Biochemist: The target is a Dabb family protein from Microbacteriaceae.

Target sequence: MIVHNIAFKLAETDPRVRAEQTAEFARRIRDLGGKVPGLQSISVGTDVGRIADHYDLVLVSHHDSYEDLEAYQAHPLHVEVIEFGKTIVSARACVDYEVA

Starting nanobody, numbered sequentially along the chain: QVQLVESGGGLVQAGGSLRLSCAASGYTDGIYFMGWFRQAPGKEREGVAAMVTSNDRALYADSVKGRFTISRDKGKNTVYLQMDSLKPEDTATYYCAAGERRRGDWYNIHWGQGTQVTVSS

The two are predicted to dock like this:
Amino acid sequence: MIVHNIAFKLAETDPRVRAEQTAEFARRIRDLGGKVPGLQSISVGTDVGRIADHYDLVLVSHHDSYEDLEAYQAHPLHVEVIEFGKTIVSARACVDYEVA
Amino acid sequence: QVQLVESGGGLVQAGGSLRLSCAASGYTDGIYFMGWFRQAPGKEREGVAAMVTSNDRALYADSVKGRFTISRDKGKNTVYLQMDSLKPEDTATYYCAAGERRRGDWYNIHWGQGTQVTVSS
Repeated sequence: MIVHNIAFKLAETDPRVRAEQTAEFARRIRDLGGKVPGLQSISVGTDVGRIADHYDLVLVSHHDSYEDLEAYQAHPLHVEVIEFGKTIVSARACVDYEVA
Repeated sequence: QVQLVESGGGLVQAGGSLRLSCAASGYTDGIYFMGWFRQAPGKEREGVAAMVTSNDRALYADSVKGRFTISRDKGKNTVYLQMDSLKPEDTATYYCAAGERRRGDWYNIHWGQGTQVTVSS
């Protein structure tokens, strides 16, 4: 099993707009659940907002294999979410790890 | 740079078929998937189908499953979209896309110029 983790930092500096963008991005990511082959599960957490240098949200997804992660990432619905994310995200950090 | 050339669009009556093709040329070594997107006037671009180049796994939007088939020419960077049982709601500009993965999860998406598909009632 592959666990895919990615944290996002948004470019927007206005806190109200940034919160709106974070919520919309999180909604688009969550909407992938149950619609995409190769995606076993997905969750999204929004930062609690107490530390200024923190990233804004994190997704965690589970895939039965690395091939399933690749199919999820190539899926047309996922590509739509990524193209949206490119319009608002300034930084990312990604870790893929294996579990038994 | 990858260059994508679409062809095969046109006007067809509902229930008809069309076959789109997309040839990729230039530097293609990093292409991870090729696929099709469409955009109707006043709507966001939406994904239609994609194929993972390493294993030919085909992926479809729910709205086209069972009607559209993505395929690839062996040994070439050309993908096809066979569109059967066409409906007026399939009317859109269809764009070929190629995803190039180099680092991280933001892959570069290369877009064709688009080909018009119009399905009349």

Structural biologist: Every verdict on binding comes from a prediction of the interface, so structures and outcomes alike are computed rather than measured.

Biochemist: Take Tyr107Leu with Ile109Val, in the binder's CDR3. Better, worse or a tie?

Structural biologist: A predicted tie, so the starting design remains the parent. Leu107 leans on the target's Ile82 where tyrosine lay against Gln73, and its backbone still hydrogen bonds to Lys86. The shorter Val109 only grazes the target's Glu83, against which isoleucine packed. Both positions seem to tolerate a smaller hydrophobic residue.

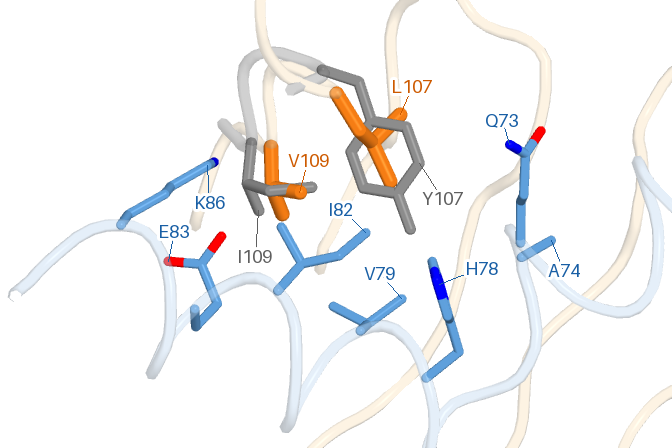
Tyr107Leu and Ile109Val near the target's Gln73, Ile82, Glu83 and Lys86, with old side chains gray, new ones orange and target residues blue. These views use one predicted model apiece and draw its polar contacts as dashes; the text follows the consensus of the predictions, so the two can differ.

Biochemist: Does Leu59Phe in CDR2, with Tyr107Met, bind more or less avidly than the parent?

Structural biologist: About equally, by prediction, so neither is kept. Phe59 holds on to the target's Ala71 and His75, trading Ala74 for Pro37 and Pro76. Met107 spans the target's Gln73 and Ile82. At the target's Glu80, a backbone hydrogen bond from binder Gly47 gives way to a salt bridge from binder Arg45. The exchanges apparently balance.

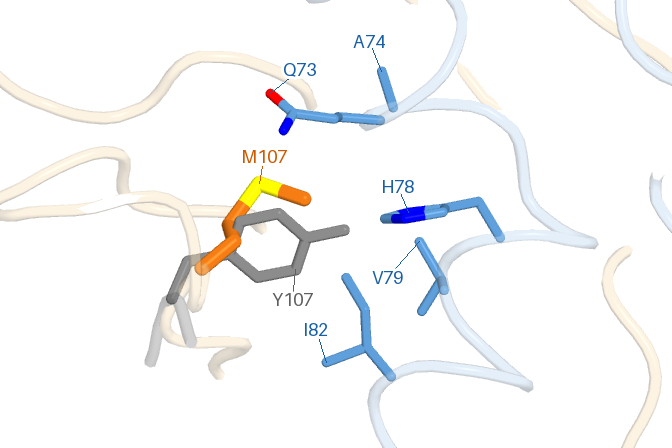
Tyr107Met beside the target's Gln73 and Ile82.

Biochemist: Does Tyr32Phe, in CDR1, reduce binding?

Structural biologist: No, predicted binding increases, and this becomes the parent. Without its hydroxyl, the ring shifts from the target's Glu70 to Gln73, and binder Arg101 gains a salt bridge with Glu70. Phenylalanine may leave that carboxylate freer to meet a positive partner.

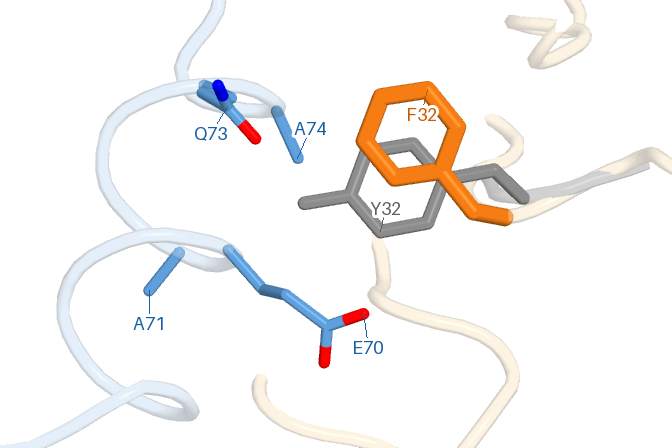
Tyr32Phe near the target's Glu70 and Gln73.

Biochemist: Would Phe32Thr with Tyr107Val count as affinity maturation?

Structural biologist: No, modelled affinity erodes. Thr32 falls short of the target's Gln73, and binder Arg101 loses its salt bridge. In this parent, Tyr107 hydrogen bonds to the target's His78 and Gln73 backbone and packs against Ile82, whereas valine retains only the backbone bond to Lys86. Either truncation could be responsible.

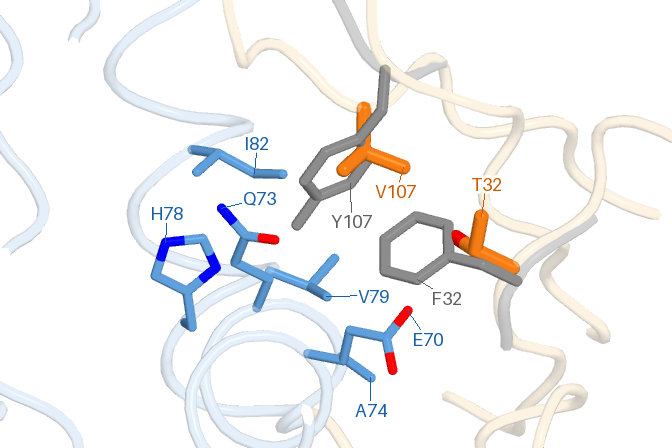
Phe32Thr and Tyr107Val around the target's Gln73, His78 and Ile82.

Biochemist: Does Arg57Val in CDR2, with Ile109Asn, bring stronger binding?

Structural biologist: No, computed binding weakens. Binder Arg57 pairs with the target's Asp68 and lies along Ala71, while valine has no charge and scarcely reaches Ala71. Asn109 replaces packing on the target's Val79 and Glu83 with a hydrogen bond to Glu83, which probably cannot repay those losses.

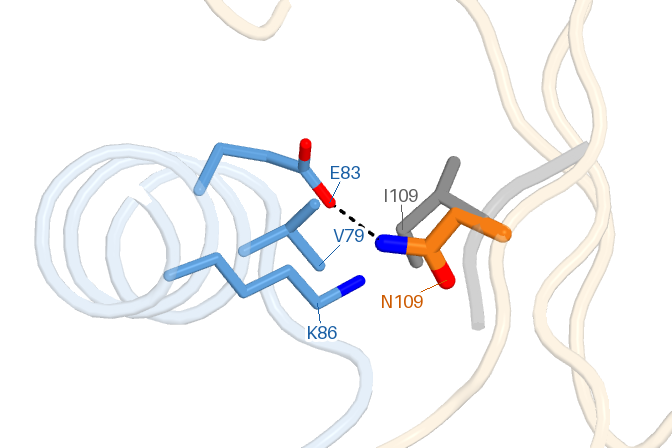
Ile109Asn near the target's Val79 and Glu83.

Biochemist: Does the mutant with Ala50Leu and Arg57Gln, both in CDR2, bind less well?

Structural biologist: Yes, less well in the prediction. Leu50 rests on the target's Pro76 just as alanine does, so its bulk finds no new partner. Gln57 is polar but neutral, and the salt bridge to the target's Asp68 disappears again. That makes the missing charge a likely culprit.

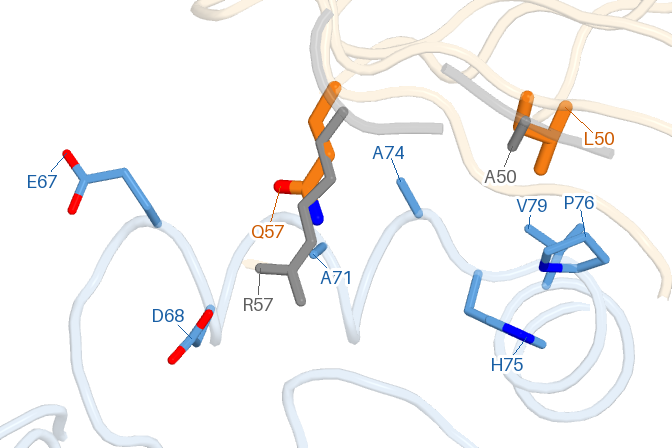
Ala50Leu and Arg57Gln by the target's Asp68, Ala71 and Pro76.

Biochemist: How would you label Phe32His with Arg57Phe: better, worse or tied?

Structural biologist: Predicted worse. Phe57 covers the target's Ala71 but cannot pair with Asp68. The more polar His32 finds no stable contact, and binder Tyr107 loses its hold on the target's Gln73 and His78. A ring alone seems insufficient at either edited position.

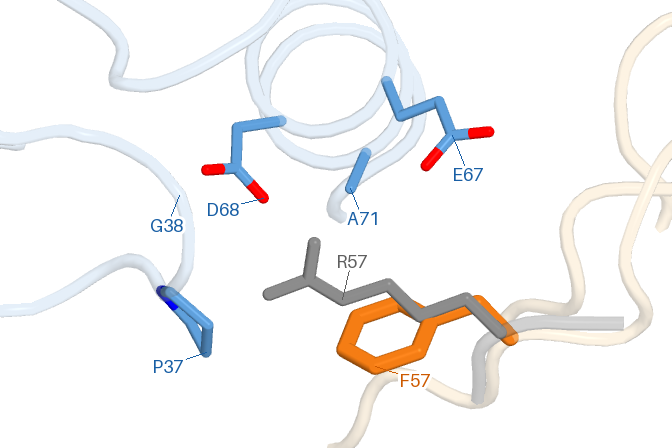
Arg57Phe near the target's Asp68 and Ala71.

Biochemist: Is Ala50Phe with Trp106Gln, in CDR3, more avid or less?

Structural biologist: Far less, by prediction, with no reliable bound arrangement to inspect. In the parent, Ala50 sits against the target's Pro76, and Trp106 against Lys86 and Arg92. Phenylalanine might crowd the proline, and glutamine lacks the indole's broad face, but their effects cannot be separated.

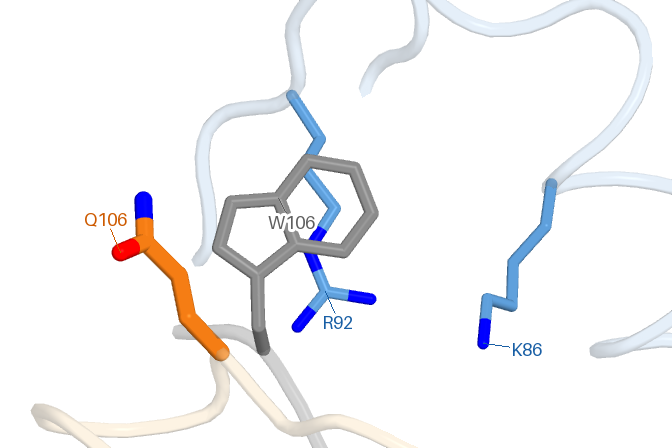
Trp106Gln with the target's Lys86 and Arg92.

Biochemist: Do Phe33Val in CDR1, Ser54Ile in CDR2, and Asp105Ser and Tyr107Arg in CDR3 together reduce binding?

Structural biologist: Yes, predicted binding drops sharply, and the binder's placement becomes uncertain. In the parent, Phe33 covers the target's Ala74 and Val79, Ser54 hydrogen bonds to Glu70, and Asp105 makes a backbone bond to Arg92. The edits shrink that hydrophobic cover, remove the serine hydroxyl and add positive charge near the target's Lys86. Any of these could hurt.

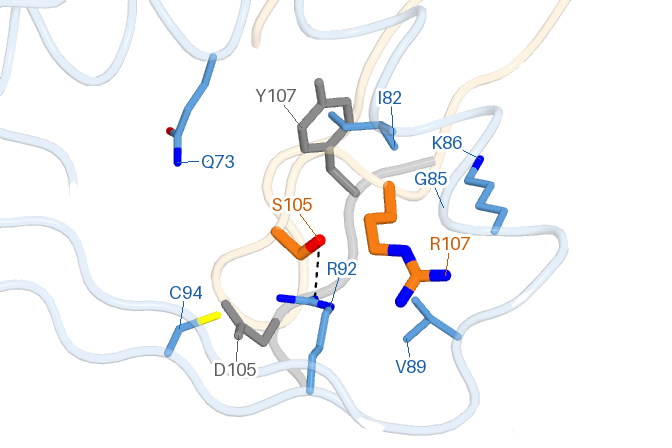
Asp105Ser and Tyr107Arg near the target's Gln73, Lys86 and Arg92.

Biochemist: Would Val52Lys in CDR2, with Arg101Asn in CDR3, mature affinity?

Structural biologist: Yes, modelled affinity rises, and both edits enter the parent. Val52 hardly reaches the target, but lysine lies along its helix and forms salt bridges with Glu67 and Glu70. Binder Arg57 also picks up Glu67. Asn101 gives up arginine's bonds to the target's Glu70 and Gln73, so the gain plausibly comes from lysine meeting this acidic patch.

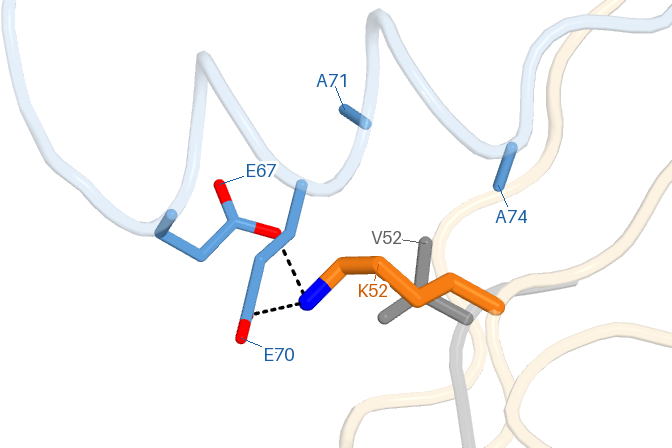
Val52Lys beside the target's Glu67, Glu70 and Ala71.

Biochemist: Does combining Phe33Met, Arg57Asp, Trp106Ile and Tyr107Leu strengthen binding?

Structural biologist: No, computed binding weakens greatly. Met33 preserves contact with the target's Ala74 and Val79, but Asp57 loses the salt bridges to Glu67 and Asp68, which presumably repel it. Trp106 nestles among the target's Phe8, Ile82, Gly85, Lys86, Val89 and Arg92, while isoleucine merely brushes Arg92. Leu107 keeps only the target's Ile82.

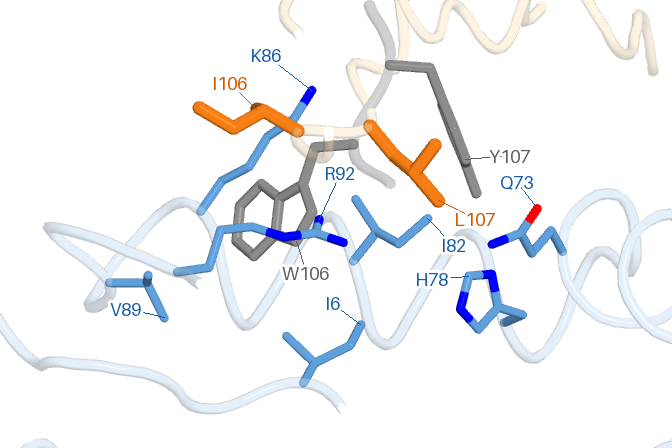
Trp106Ile and Tyr107Leu near the target's Ile82, Lys86, Val89 and Arg92.

Biochemist: Does the mutant carrying Thr53Val in CDR2, plus Asn101Arg, Tyr107Asp and Ile109Val, bind less well?

Structural biologist: No, it is predicted to bind better and becomes the parent. The restored Arg101 hydrogen bonds to the target's Gln73, and binder Asp105 regains its backbone bond to Arg92. Asp107 sheds tyrosine's packing but keeps the backbone bond to the target's Lys86, whose charge may suit it. Val109 still meets the target's Glu83, and position 53 has no stable contact before or after. No edit can take sole credit.

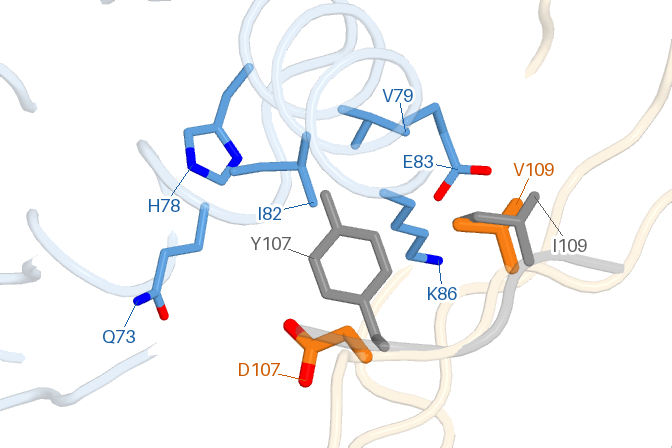
Tyr107Asp and Ile109Val near the target's Ile82, Glu83 and Lys86.

Biochemist: Better, worse or a tie for Leu59Tyr with Trp106Met?

Structural biologist: Much worse, as predicted. Met106 touches the same target residues as tryptophan, and Tyr59 those that Phe59 reached in the earlier tie, so the local contacts hardly explain it. Binder Arg57 does lose its salt bridges to the target's Glu67 and Asp68, and a flexible methionine may fill the hydrophobic site less snugly.

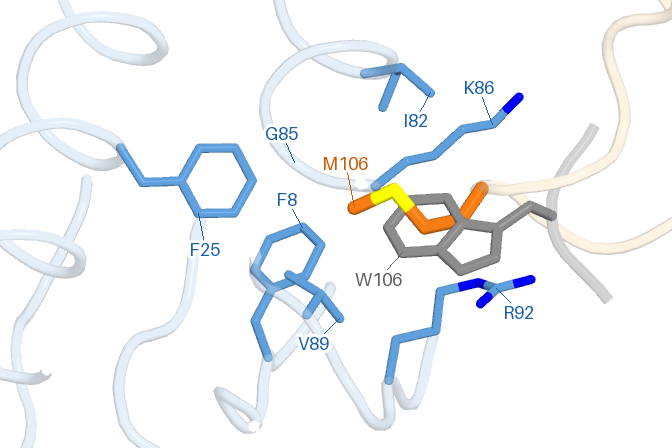
Trp106Met among the target's Phe8, Ile82, Val89 and Arg92.

Biochemist: Does Phe33Trp, with Asn108Asp in CDR3, bind more or less avidly?

Structural biologist: More avidly in the model, so both are carried forward. Trp33 covers the target's Ala74 and Val79 as phenylalanine did, and binder Phe32 extends to Glu70. Position 108 only skims the target's Lys86 either way. A broader ring and a favorable charge could each help, though the contacts change too little to decide.

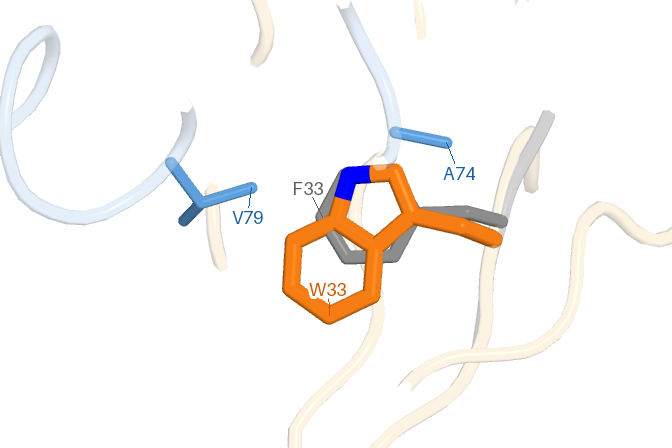
Phe33Trp over the target's Ala74 and Val79.

Biochemist: Does Asn55Arg with Leu59Val, both in CDR2, reduce binding?

Structural biologist: Yes, predicted binding falls steeply. Arg55 turns a hydrogen bond with the target's Glu67 into a salt bridge, but Val59 retains only His75, losing Ala71 and Ala74. Binder Phe32 also lifts off the target. An extra charge pair apparently cannot offset the lost packing.

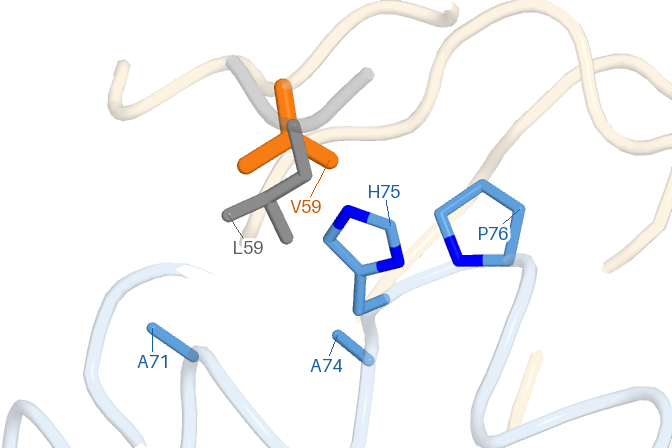
Leu59Val near the target's Ala71, Ala74 and His75.

Biochemist: Would Asn55Ser, Arg57Tyr, Leu59Glu and Asp105Asn together mature affinity?

Structural biologist: No, modelled affinity erodes badly, and no dependable complex emerges. The edits shorten a partner of the target's Glu67, remove the charge facing Asp68, and put a carboxylate where leucine covers Ala71 and Ala74. All are plausible costs. Binder Asp105 bonds to the target's Arg92 through its backbone, so that edit is harder to judge.

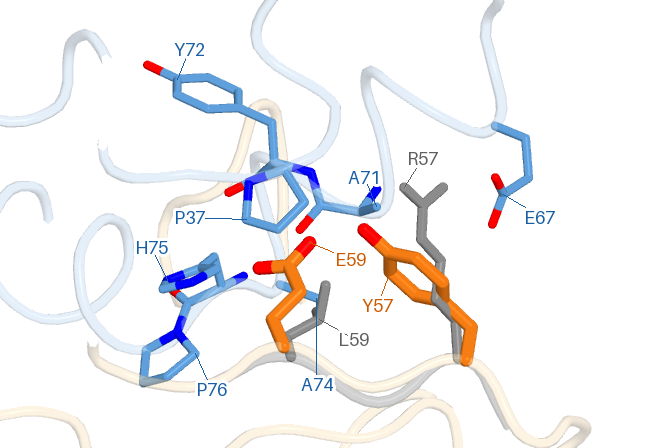
Arg57Tyr and Leu59Glu, laid onto the parent's pose, near the target's Glu67, Ala71 and His75.

Biochemist: Do Phe32Asn, Trp33Phe, Lys52Asn and Trp106Glu yield stronger binding?

Structural biologist: No, computed binding is far weaker, without a trustworthy pose. The mutant gives up Phe32's ring and Lys52's salt bridges, shrinks position 33, and puts a charge where Trp106 meets the target's hydrophobic Phe8, Ile82 and Val89. The blame cannot be apportioned.

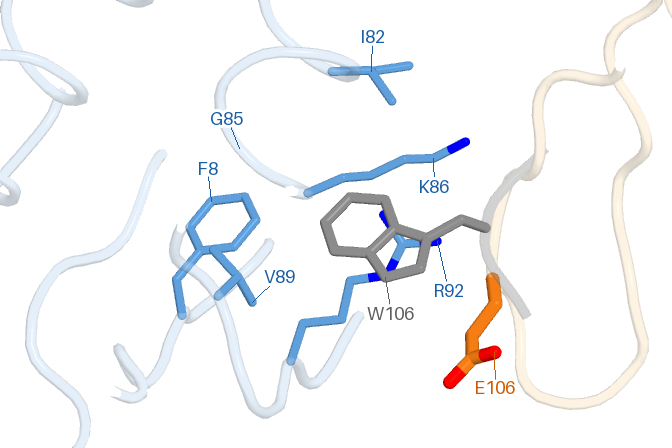
Trp106Glu among the target's Phe8, Ile82, Val89 and Arg92.

Biochemist: Does Trp33Leu alone bind less well than the parent?

Structural biologist: Yes, far less well by prediction, and the binder has no convincing placement. Here the edit is isolated. Leucine is hydrophobic too, so covering the target's Ala74 and Val79 seems to require a broad aromatic face, which may also brace the binder's loops.

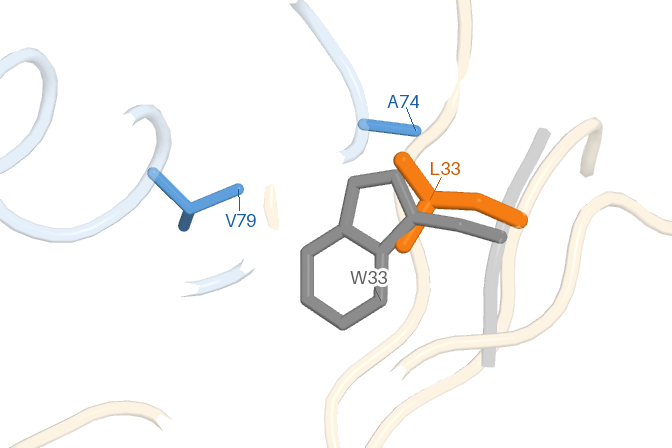
Trp33Leu by the target's Ala74 and Val79.

Biochemist: Which design comes out best overall?

Structural biologist: The current parent, with a confidently modelled interface and far better predicted binding than the start. It carries Tyr32Phe, Phe33Trp, Val52Lys, Thr53Val, Tyr107Asp, Asn108Asp and Ile109Val.

Final sequence: QVQLVESGGGLVQAGGSLRLSCAASGYTDGIFWMGWFRQAPGKEREGVAAMKVSNDRALYADSVKGRFTISRDKGKNTVYLQMDSLKPEDTATYYCAAGERRRGDWDDVHWGQGTQVTVSS

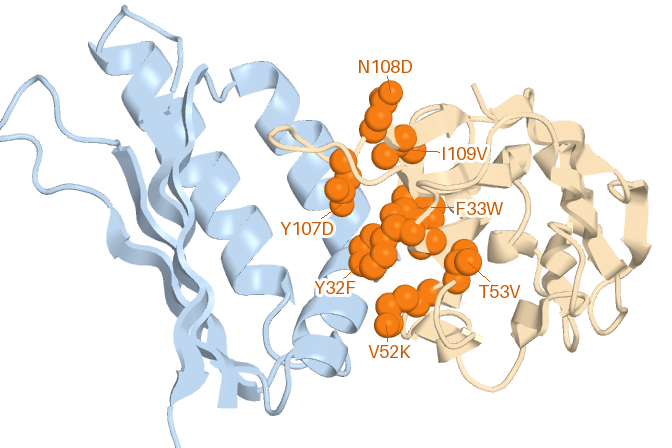
The final complex, with the target pale blue, the binder pale orange and side chains that differ from the start as orange spheres.

Biochemist: What does this target want from a binder?

Structural biologist: The predictions favor hydrophobic cover along the target's helices: phenylalanine at binder position 32 against Gln73, tryptophan or phenylalanine at 33 over Ala74 and Val79, and leucine or perhaps phenylalanine at 59 against Ala71 and His75. They favor positive charge at binder positions 52 and 57, facing the target's Glu67, Glu70 and Asp68, and tryptophan at 106, among the target's Phe8, Ile82 and Val89. Binder position 107 is more forgiving, apparently because its bond to the target's Lys86 uses the backbone.

They disfavor small or polar residues at binder positions 32 and 59, a nonaromatic residue at 33, extra bulk at 50, and replacing Arg57 or Trp106. Only the lessons from Tyr32Phe and Trp33Leu rest on single edits, and the others are inferred from combinations.